Nanobody design against a DUF835 domain-containing protein from Asanoa

Target, the Asanoa DUF835 domain-containing protein: MMSLLVHAYVRGPAGEMLFLDGPAGSDLAGPTTARTGIYGAPCVVALGARMLPMLATQDVYAETAAELDALDADCVLLLDNLGYVSASVGRDPDFLTQRLTNIADAINRARSAGGSVVIW

Starting nanobody, numbered sequentially along the chain: EVQLVESGGGLVQPGGSLRLSCAASGFPIKDHAMSWVRQAPGKGLEWIGRIYSFGYKNYNPSLKSLVTISRDNSKNTLYLQMNSLRAEDTATYYCAKYGYNGGYYTGGGYMAYWGQGTTVTVSS

Predicted structure:
Amino acid sequence: MMSLLVHAYVRGPAGEMLFLDGPAGSDLAGPTTARTGIYGAPCVVALGARMLPMLATQDVYAETAAELDALDADCVLLLDNLGYVSASVGRDPDFLTQRLTNIADAINRARSAGGSVVIW
Amino acid sequence: EVQLVESGGGLVQPGGSLRLSCAASGFPIKDHAMSWVRQAPGKGLEWIGRIYSFGYKNYNPSLKSLVTISRDNSKNTLYLQMNSLRAEDTATYYCAKYGYNGGYYTGGGYMAYWGQGTTVTVSS
């Protein structure tokens, strides 16, 4: 079973994605089933998340400041409603915290480098 | 109802330090992400950083070396410690609570609940 990964990156001269370094395990965003079972779950959509639910049907790229801000807002939204999300999707709150924090941290690394974030 | 009141601003010399406070009422700050934001005269809003309900922090990378966010949950109060202040740090400083379906853009997300701000002037 493949895992969802989150990477912060910049584009090199040939347009290639050059991933920015992060701590060990900081690239984990959950199992592949998290696309529909967590990020695309009805409770997450109902809370008003905008970008994370797109993972149910596609990889997510946040390449503009507005997209980074929207993805960041989703992370804060879910973390501020962690008990509700945890109960609704049947996942341990510490697991959800680690994965959402990984996404939020990748966004911060991207902002510091003028870069982007992908979840895939 | 949500109310945020900043204090601790004033005149400080370059190189100095200052701690700002944000007294929150109407909700427990322990359960919510909170941000500090500033606005220099004639400039847009600049996000400083946030503290999550579980205590983790993110900072605007350009300000990370100058600031530390903390809180005292028993006093329902958020703090911003600022060190090595420079003239360009002259601004009105706000604490803010996130809005999930809108608010004002800050570079670090959208904030829907704001205090009136406290003014910091860094001058000789």
């Amino acid at each position: 079973m493949m895992s969802l990964l989150v990477h912060a990156y910049v584009r090199g001269p040939a347009g290639e994605m050059l991933f920015l370094d992060g701590p060990a395990g900081s690239d984990l965003a959950g199992p592949t089933t998290a696309r529909t079972g967590i990020y695309g779950a009805p409770c997450v959509v109902a809370l008003g998340a905008r970008m994370l639910p797109m993972l149910a049907t596609q990889d997510v790229y946040a390449e503009t400041a507005a997209e980074l801000d929207a993805l960041d807002a989703d992370c804060v939204l879910l973390l501020d409603n962690l008990g509700y999300v945890s109960a609704s999707v049947g996942r341990d709150p510490d697991f959800l915290t680690q994965r959402l924090t990984n996404i939020a941290d990748a966004i911060n690394r991207a902002r510091s480098a003028g870069g982007s974030v992908v979840i895939w | 109802e949500v109310q945020l009141v900043e204090s601790g601003g004033g005149l400080v010399q370059p190189g100095g330090s200052l701690r700002l406070s944000c007294a929150a009422s109407g909700f427990p700050i322990k359960d919510h992400a909170m941000s500090w934001v500033r606005q220099a005269p004639g400039k847009g809003l600049e996000w400083i950083g946030r503290i999550y309900s579980f205590g983790y922090k993110n900072y605007n990378p350009s300000l990370k070396s100058l600031v530390t966010i903390s809180r005292d949950n028993s006093k329902n109060t958020l703090y911003l410690q600022m060190n090595s202040l420079r003239a360009e740090d002259t601004a009105t400083y706000y604490c803010a609570k996130y809005g999930y379906n809108g608010g004002y853009y800050t570079g670090g997300g959208y904030m829907a609940y704001w205090g009136q701000g406290t003014t910091v002037t860094v001058s000789s």

Every structure and outcome here comes from computational prediction rather than measurement.

The first swap is F54N, in the binder's CDR2, and what it produces is essentially unaltered predicted binding. Phe54 lies against target Leu79 and Thr97, whereas the smaller, polar Asn54 hydrogen bonds to Thr97 and touches target Leu82. Among other changes, binder Ser53 gains a hydrogen bond to the target Leu79 backbone, while binder Tyr56 and Tyr59 lose theirs to target Asp105 and Asn108. Gains and losses appear to cancel, and the starting design remains the parent sequence.

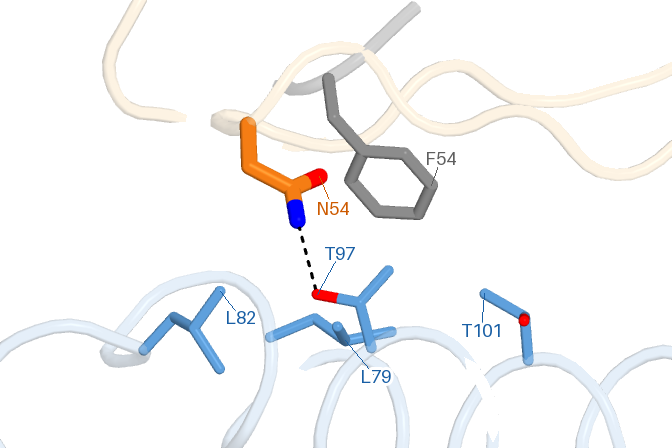
F54N near target Leu79, Leu82, Thr97 and Thr101, with the old side chain gray, the new one orange and target residues blue. Only one of the repeated predictions is pictured each time, with dashes for its possible hydrogen bonds; the text goes by what most predictions agree on, which may be fewer bonds.

The next variant pairs Y52M in CDR2 with G108Y in CDR3. Its predicted binding trails far behind that of the parent sequence. Beforehand, binder Tyr52 covers the hydrophobic target residues Val76 and Leu79, and Gly108 just grazes target Asp72 and Arg111. The variant cannot be placed reliably on the target. A flexible methionine may be a poor substitute for the ring, or a tyrosine may not fit where glycine sits. Both swaps are dropped.

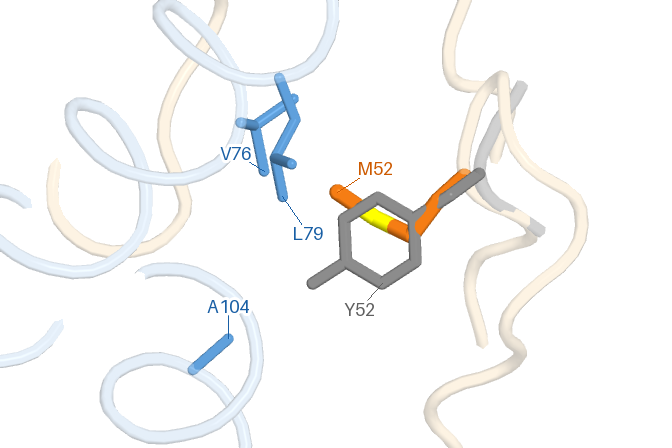
Y52M overlaid on the parent pose, with target Val76, Leu79 and Ala104.

For R50D, in CDR2, the outcome is a large loss in predicted engagement of the target. Binder Arg50 forms a salt bridge with target Asp72 and rests on Val76, although it also sits near the like charge of target Arg111. With aspartate, no dependable binding geometry emerges. The likely reading is that pairing with Asp72 matters more than any repulsion from Arg111, and that reversing the charge sets two acids against each other. Arg50 stays.

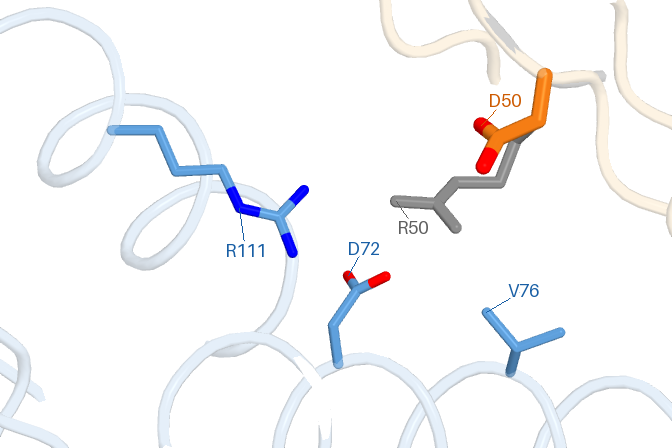
R50D overlaid on the parent pose, with target Asp72, Val76 and Arg111.

Predicted binding after A33Y in CDR1 and Y98F in CDR3: sharply reduced. In the parent sequence, the Ala33 backbone hydrogen bonds to target Asp80, and Tyr98 leans on target Val76. The variant's placement is too uncertain to read new contacts from. A bulky ring at position 33 could stop the backbone from approaching Asp80, though removing the Tyr98 hydroxyl may also contribute. Neither swap is kept.

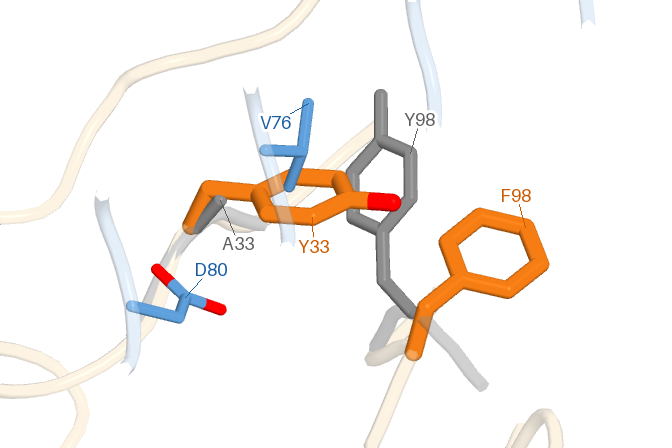
A33Y and Y98F overlaid on the parent pose, with target Val76 and Asp80.

Three swaps come together next: H32K in CDR1, N58L in CDR2 and G107Y in CDR3. This variant's modelled affinity is higher than that of the parent sequence. Binder His32 hardly reaches target Asp80, but Lys32 lies against it, bringing a complementary charge. Binder position 58 trades a hydrogen bond to target Asp105 for leucine packing against target Asn108. Binder Tyr107, like the glycine before it, only brushes target Asp69. The lysine and leucine offer plausible explanations, but no swap is tested alone, and all three enter the parent sequence.

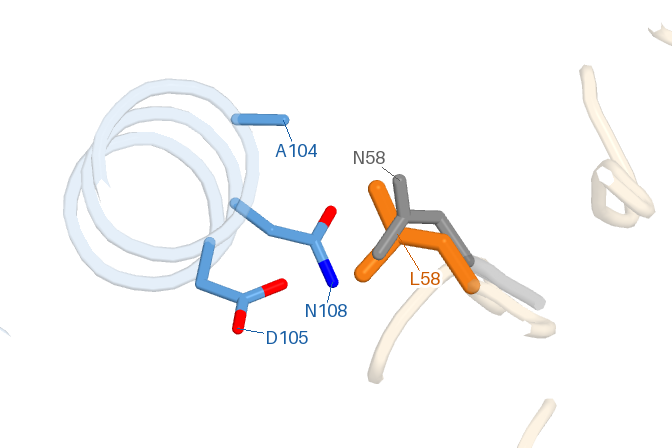
N58L beside target Ala104, Asp105 and Asn108.

Grafting A33I in CDR1 and Y59L in CDR2 onto the parent sequence greatly loosens its predicted grip. Binder Ile33 keeps the backbone hydrogen bond to target Asp80 and adds packing against Val76, Leu79 and Asp80. Binder Leu59 keeps the backbone hydrogen bond to target Asn108. These contacts do not explain the loss, and they show that added packing need not mean a better design. The variant is set aside.

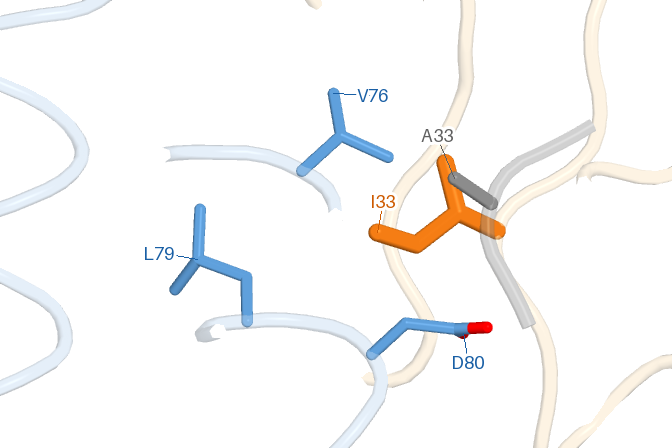
A33I beside target Val76, Leu79 and Asp80.

What A33K in CDR1 and L58T in CDR2 produce is much weaker predicted binding. The parent sequence holds target Asp80 through the Ala33 backbone and target Asn108 through Leu58, while the variant finds no convincing position on the target. Lysine might seem suited to a nearby aspartate, so its length may be the difficulty at position 33. Shortening Leu58 to a polar threonine could also cost packing. Ala33 and Leu58 remain.

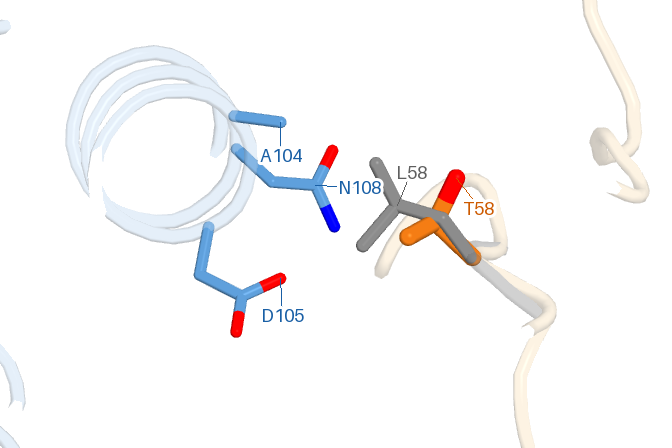
L58T overlaid on the parent pose, with target Ala104, Asp105 and Asn108.

With Y52F in CDR2 and T106G in CDR3, computed binding surpasses that of the parent sequence. Binder Phe52 sits against target Leu79 just as the tyrosine does, and Gly106 gives up the faint contact that Thr106 makes with target Asp69. So small a change in contacts leaves the cause open. A ring without a hydroxyl may suit the hydrophobic surface better, or glycine may let CDR3 settle more comfortably. Both swaps are carried forward.

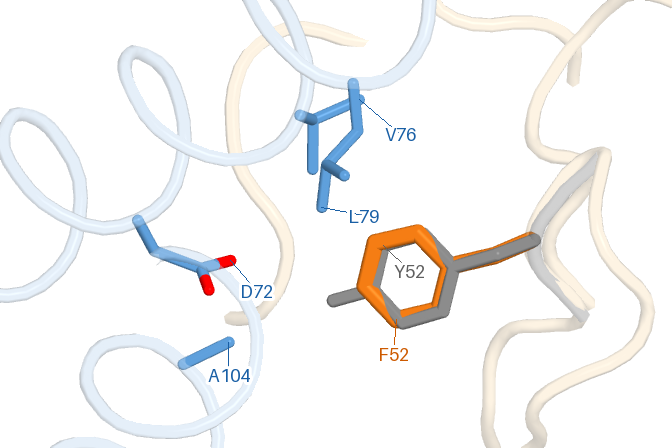
Y52F among target Asp72, Val76, Leu79 and Ala104.

The following variant combines A33H in CDR1 with the CDR2 reversion F52Y. The outcome for modelled engagement is a heavy loss. In the parent sequence, Ala33 bonds to target Asp80 and Phe52 meets target Leu79, but the variant yields no trustworthy complex for comparison. Earlier designs dock with Tyr52, so suspicion falls mainly on histidine. Every larger residue tried at position 33 accompanies a steep decline, which suggests limited room, although each comes with a second swap. The parent sequence stands.

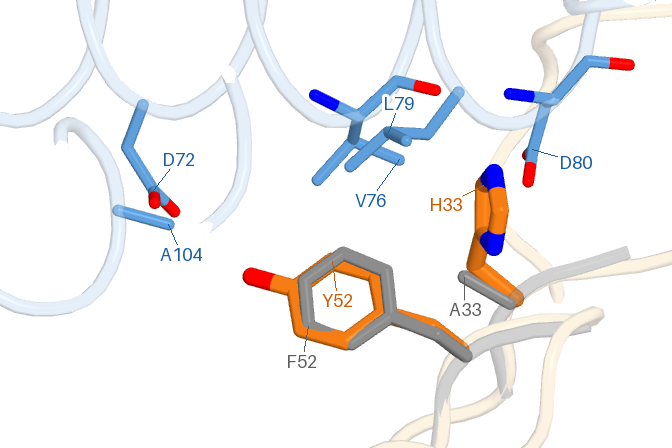
F52Y and A33H overlaid on the parent pose, with target Asp72, Val76, Leu79, Asp80 and Ala104.

Expected binding after Y100Q and Y107M, both in CDR3: about unchanged. Binder Tyr100 touches target Ala73 and Leu77, and Gln100 retains only Leu77. Binder Tyr107 has no persistent contact at this stage, whereas Met107 makes a backbone hydrogen bond to target Asp69 and lies along target Arg111. The two effects may offset each other, or neither side chain may matter much. The swaps are not adopted.

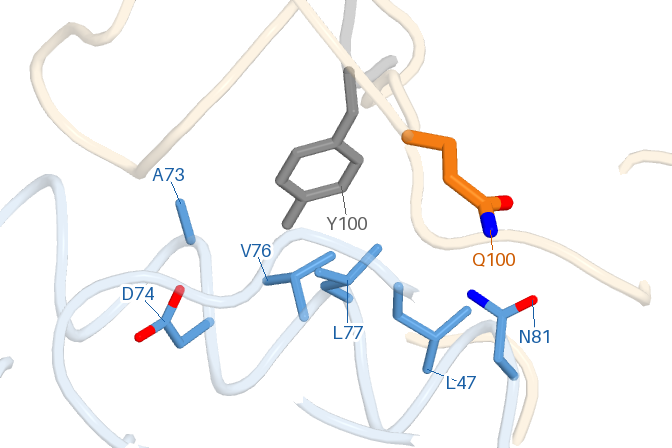
Y100Q with target Leu47, Ala73, Asp74, Val76, Leu77 and Asn81.

With K32E alone, in CDR1, predicted affinity is far lower than that of the parent sequence. Binder Lys32 rests against target Asp80, and with glutamate there the nanobody has no well-defined placement. Repulsion between the two carboxylates is the natural inference. It echoes R50D, the other swap that puts an acid beside a target aspartate. Lys32 is retained.

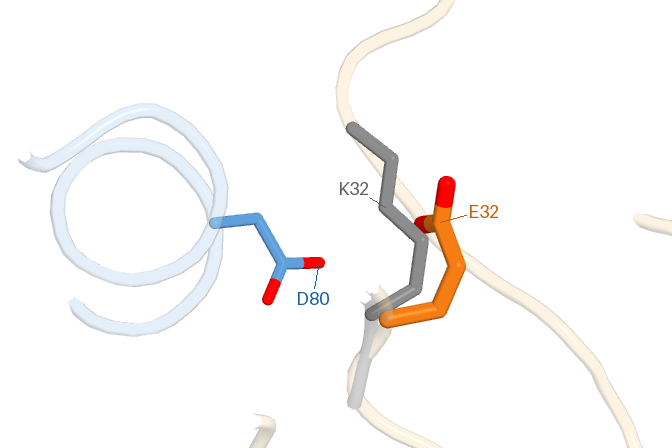
K32E overlaid on the parent pose, with target Asp80.

Introducing F54V into CDR2 of the parent sequence improves its predicted grip. Binder Val54 reaches the same target residues as phenylalanine, Leu79 and Thr97. Nearby, binder Phe52 adds contacts with target Val76 and Ala104, and binder Ser53 hydrogen bonds to the Leu79 backbone. In exchange, binder Lys32, Tyr56 and Leu58 lose packing against target Asp80, Asp105 and Asn108, respectively. A compact hydrophobic residue may let this part of the loop seat closer. Asparagine, tried in an earlier background, also admits the Ser53 bond but brings no net gain, so nonpolar character probably counts alongside size. Val54 joins the parent sequence.

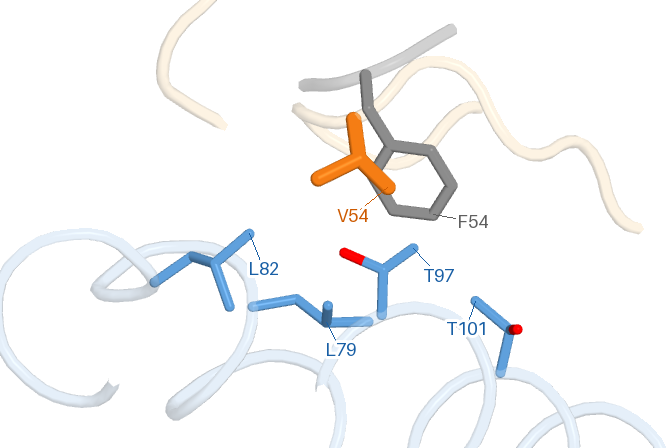
F54V beside target Leu79, Leu82, Thr97 and Thr101.

Next come R50K and F52V in CDR2, with Y105F in CDR3. What they produce is far weaker modelled binding. In the parent sequence, Arg50 pairs with target Asp72, Phe52 spans target Val76, Leu79 and Ala104, and Tyr105 touches target Ala73. No reliable arrangement is found for the variant. Lysine keeps the charge but lacks arginine's reach and hydrogen-bonding geometry, valine covers less surface than a ring, and phenylalanine lacks the tyrosine hydroxyl. Any of these could contribute, and all three are discarded.

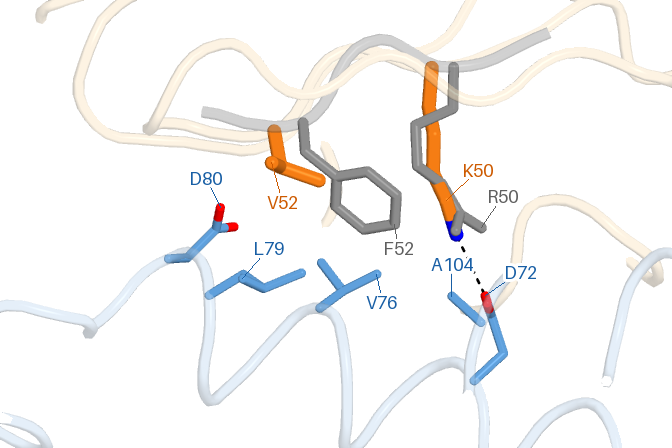
F52V and R50K with target Asp72, Val76, Leu79, Asp80 and Ala104.

Predicted binding by the variant carrying K57T in CDR2 and Y100V in CDR3 exceeds that of the parent sequence. Binder Tyr100 lies across target Val76, Leu77 and Asp80 and hydrogen bonds to Asp80, yet Val100 makes no lasting contact. Binder position 57 has no stable contact with either side chain. The gains appear elsewhere: binder Tyr56 regains packing against target Asp105, and binder Tyr105 settles on target Asp69 and hydrogen bonds to its backbone. Removing the large ring may free CDR3 to sit differently, though an indirect effect of Thr57 is possible. Both swaps are kept.

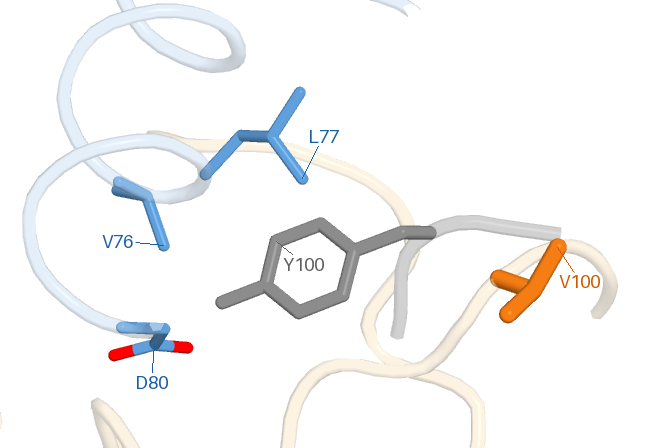
Y100V beside target Val76, Leu77 and Asp80.

For V100Y together with G103P, both in CDR3, the outcome is a loss in predicted engagement. Binder Tyr100 recovers its contacts with target Val76, Leu77 and Asp80, while Pro103, like the glycine it replaces, has no consistent target partner. The nanobody shifts, with its Ser53 bonding to target Asp80 and its Tyr98 engaging target Asp72 and Ala73. Meanwhile binder Tyr105 lets go of target Asp69, and the binder Gly108 backbone loses its hydrogen bond to Asp72. Those lost contacts may be worth more than the new ones, but either the ring or the rigid proline could drive the shift. Neither swap is taken up.

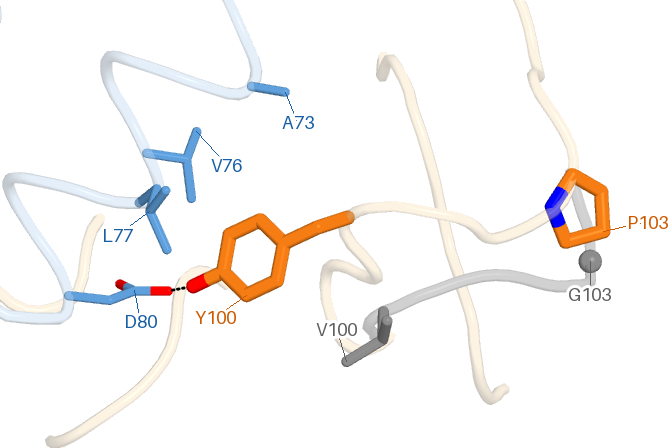
V100Y and G103P, with the parent binder overlaid on the new pose, near target Ala73, Val76, Leu77 and Asp80.

The best design overall carries H32K, Y52F, F54V, K57T, N58L, Y100V, T106G and G107Y. Its interface is modelled with confidence, and its predicted binding is far better than that of the starting nanobody.

Final sequence: EVQLVESGGGLVQPGGSLRLSCAASGFPIKDKAMSWVRQAPGKGLEWIGRIFSVGYTLYNPSLKSLVTISRDNSKNTLYLQMNSLRAEDTATYYCAKYGVNGGYYGYGGYMAYWGQGTTVTVSS

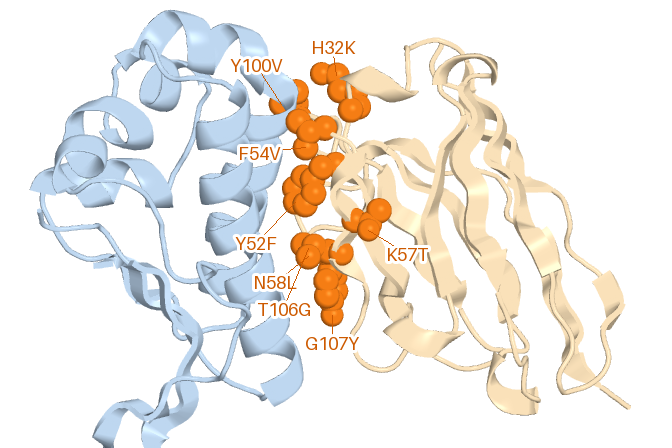
The whole final complex, with the target pale blue, the binder pale orange and side chains that differ from the start as orange spheres.

On this helical face of the target, the predictions favor a binder that covers the hydrophobic patch of Val76, Leu79 and Ala104 while complementing the surrounding aspartates. CDR2 carries much of the interface, with arginine at position 50 for target Asp72, phenylalanine at 52 over the patch and a compact hydrophobic residue at 54 against target Leu79 and Thr97. Binder Ser53 and Tyr56 add hydrogen bonds to the target Leu79 backbone and Asp105, and binder Leu58 covers target Ala104 and Asp105. The binder's Tyr59 backbone and framework Pro61 extend the contact to target Asn108 and Ser112.

In CDR1, the predictions favor a small residue at 33, whose backbone bonds to target Asp80, and lysine over glutamate at 32. In CDR3, the favored arrangement has Tyr105 bonding to the backbone of target Asp69 and Ala70, Tyr107 against target Arg111 and the Gly108 backbone bonding to target Asp72, with no need for a large side chain at 100. The clearest things to avoid are acidic residues at binder positions 32 and 50. Bulk at 33 and loss of the ring at 52 also look unfavorable, though that evidence comes only from combined swaps.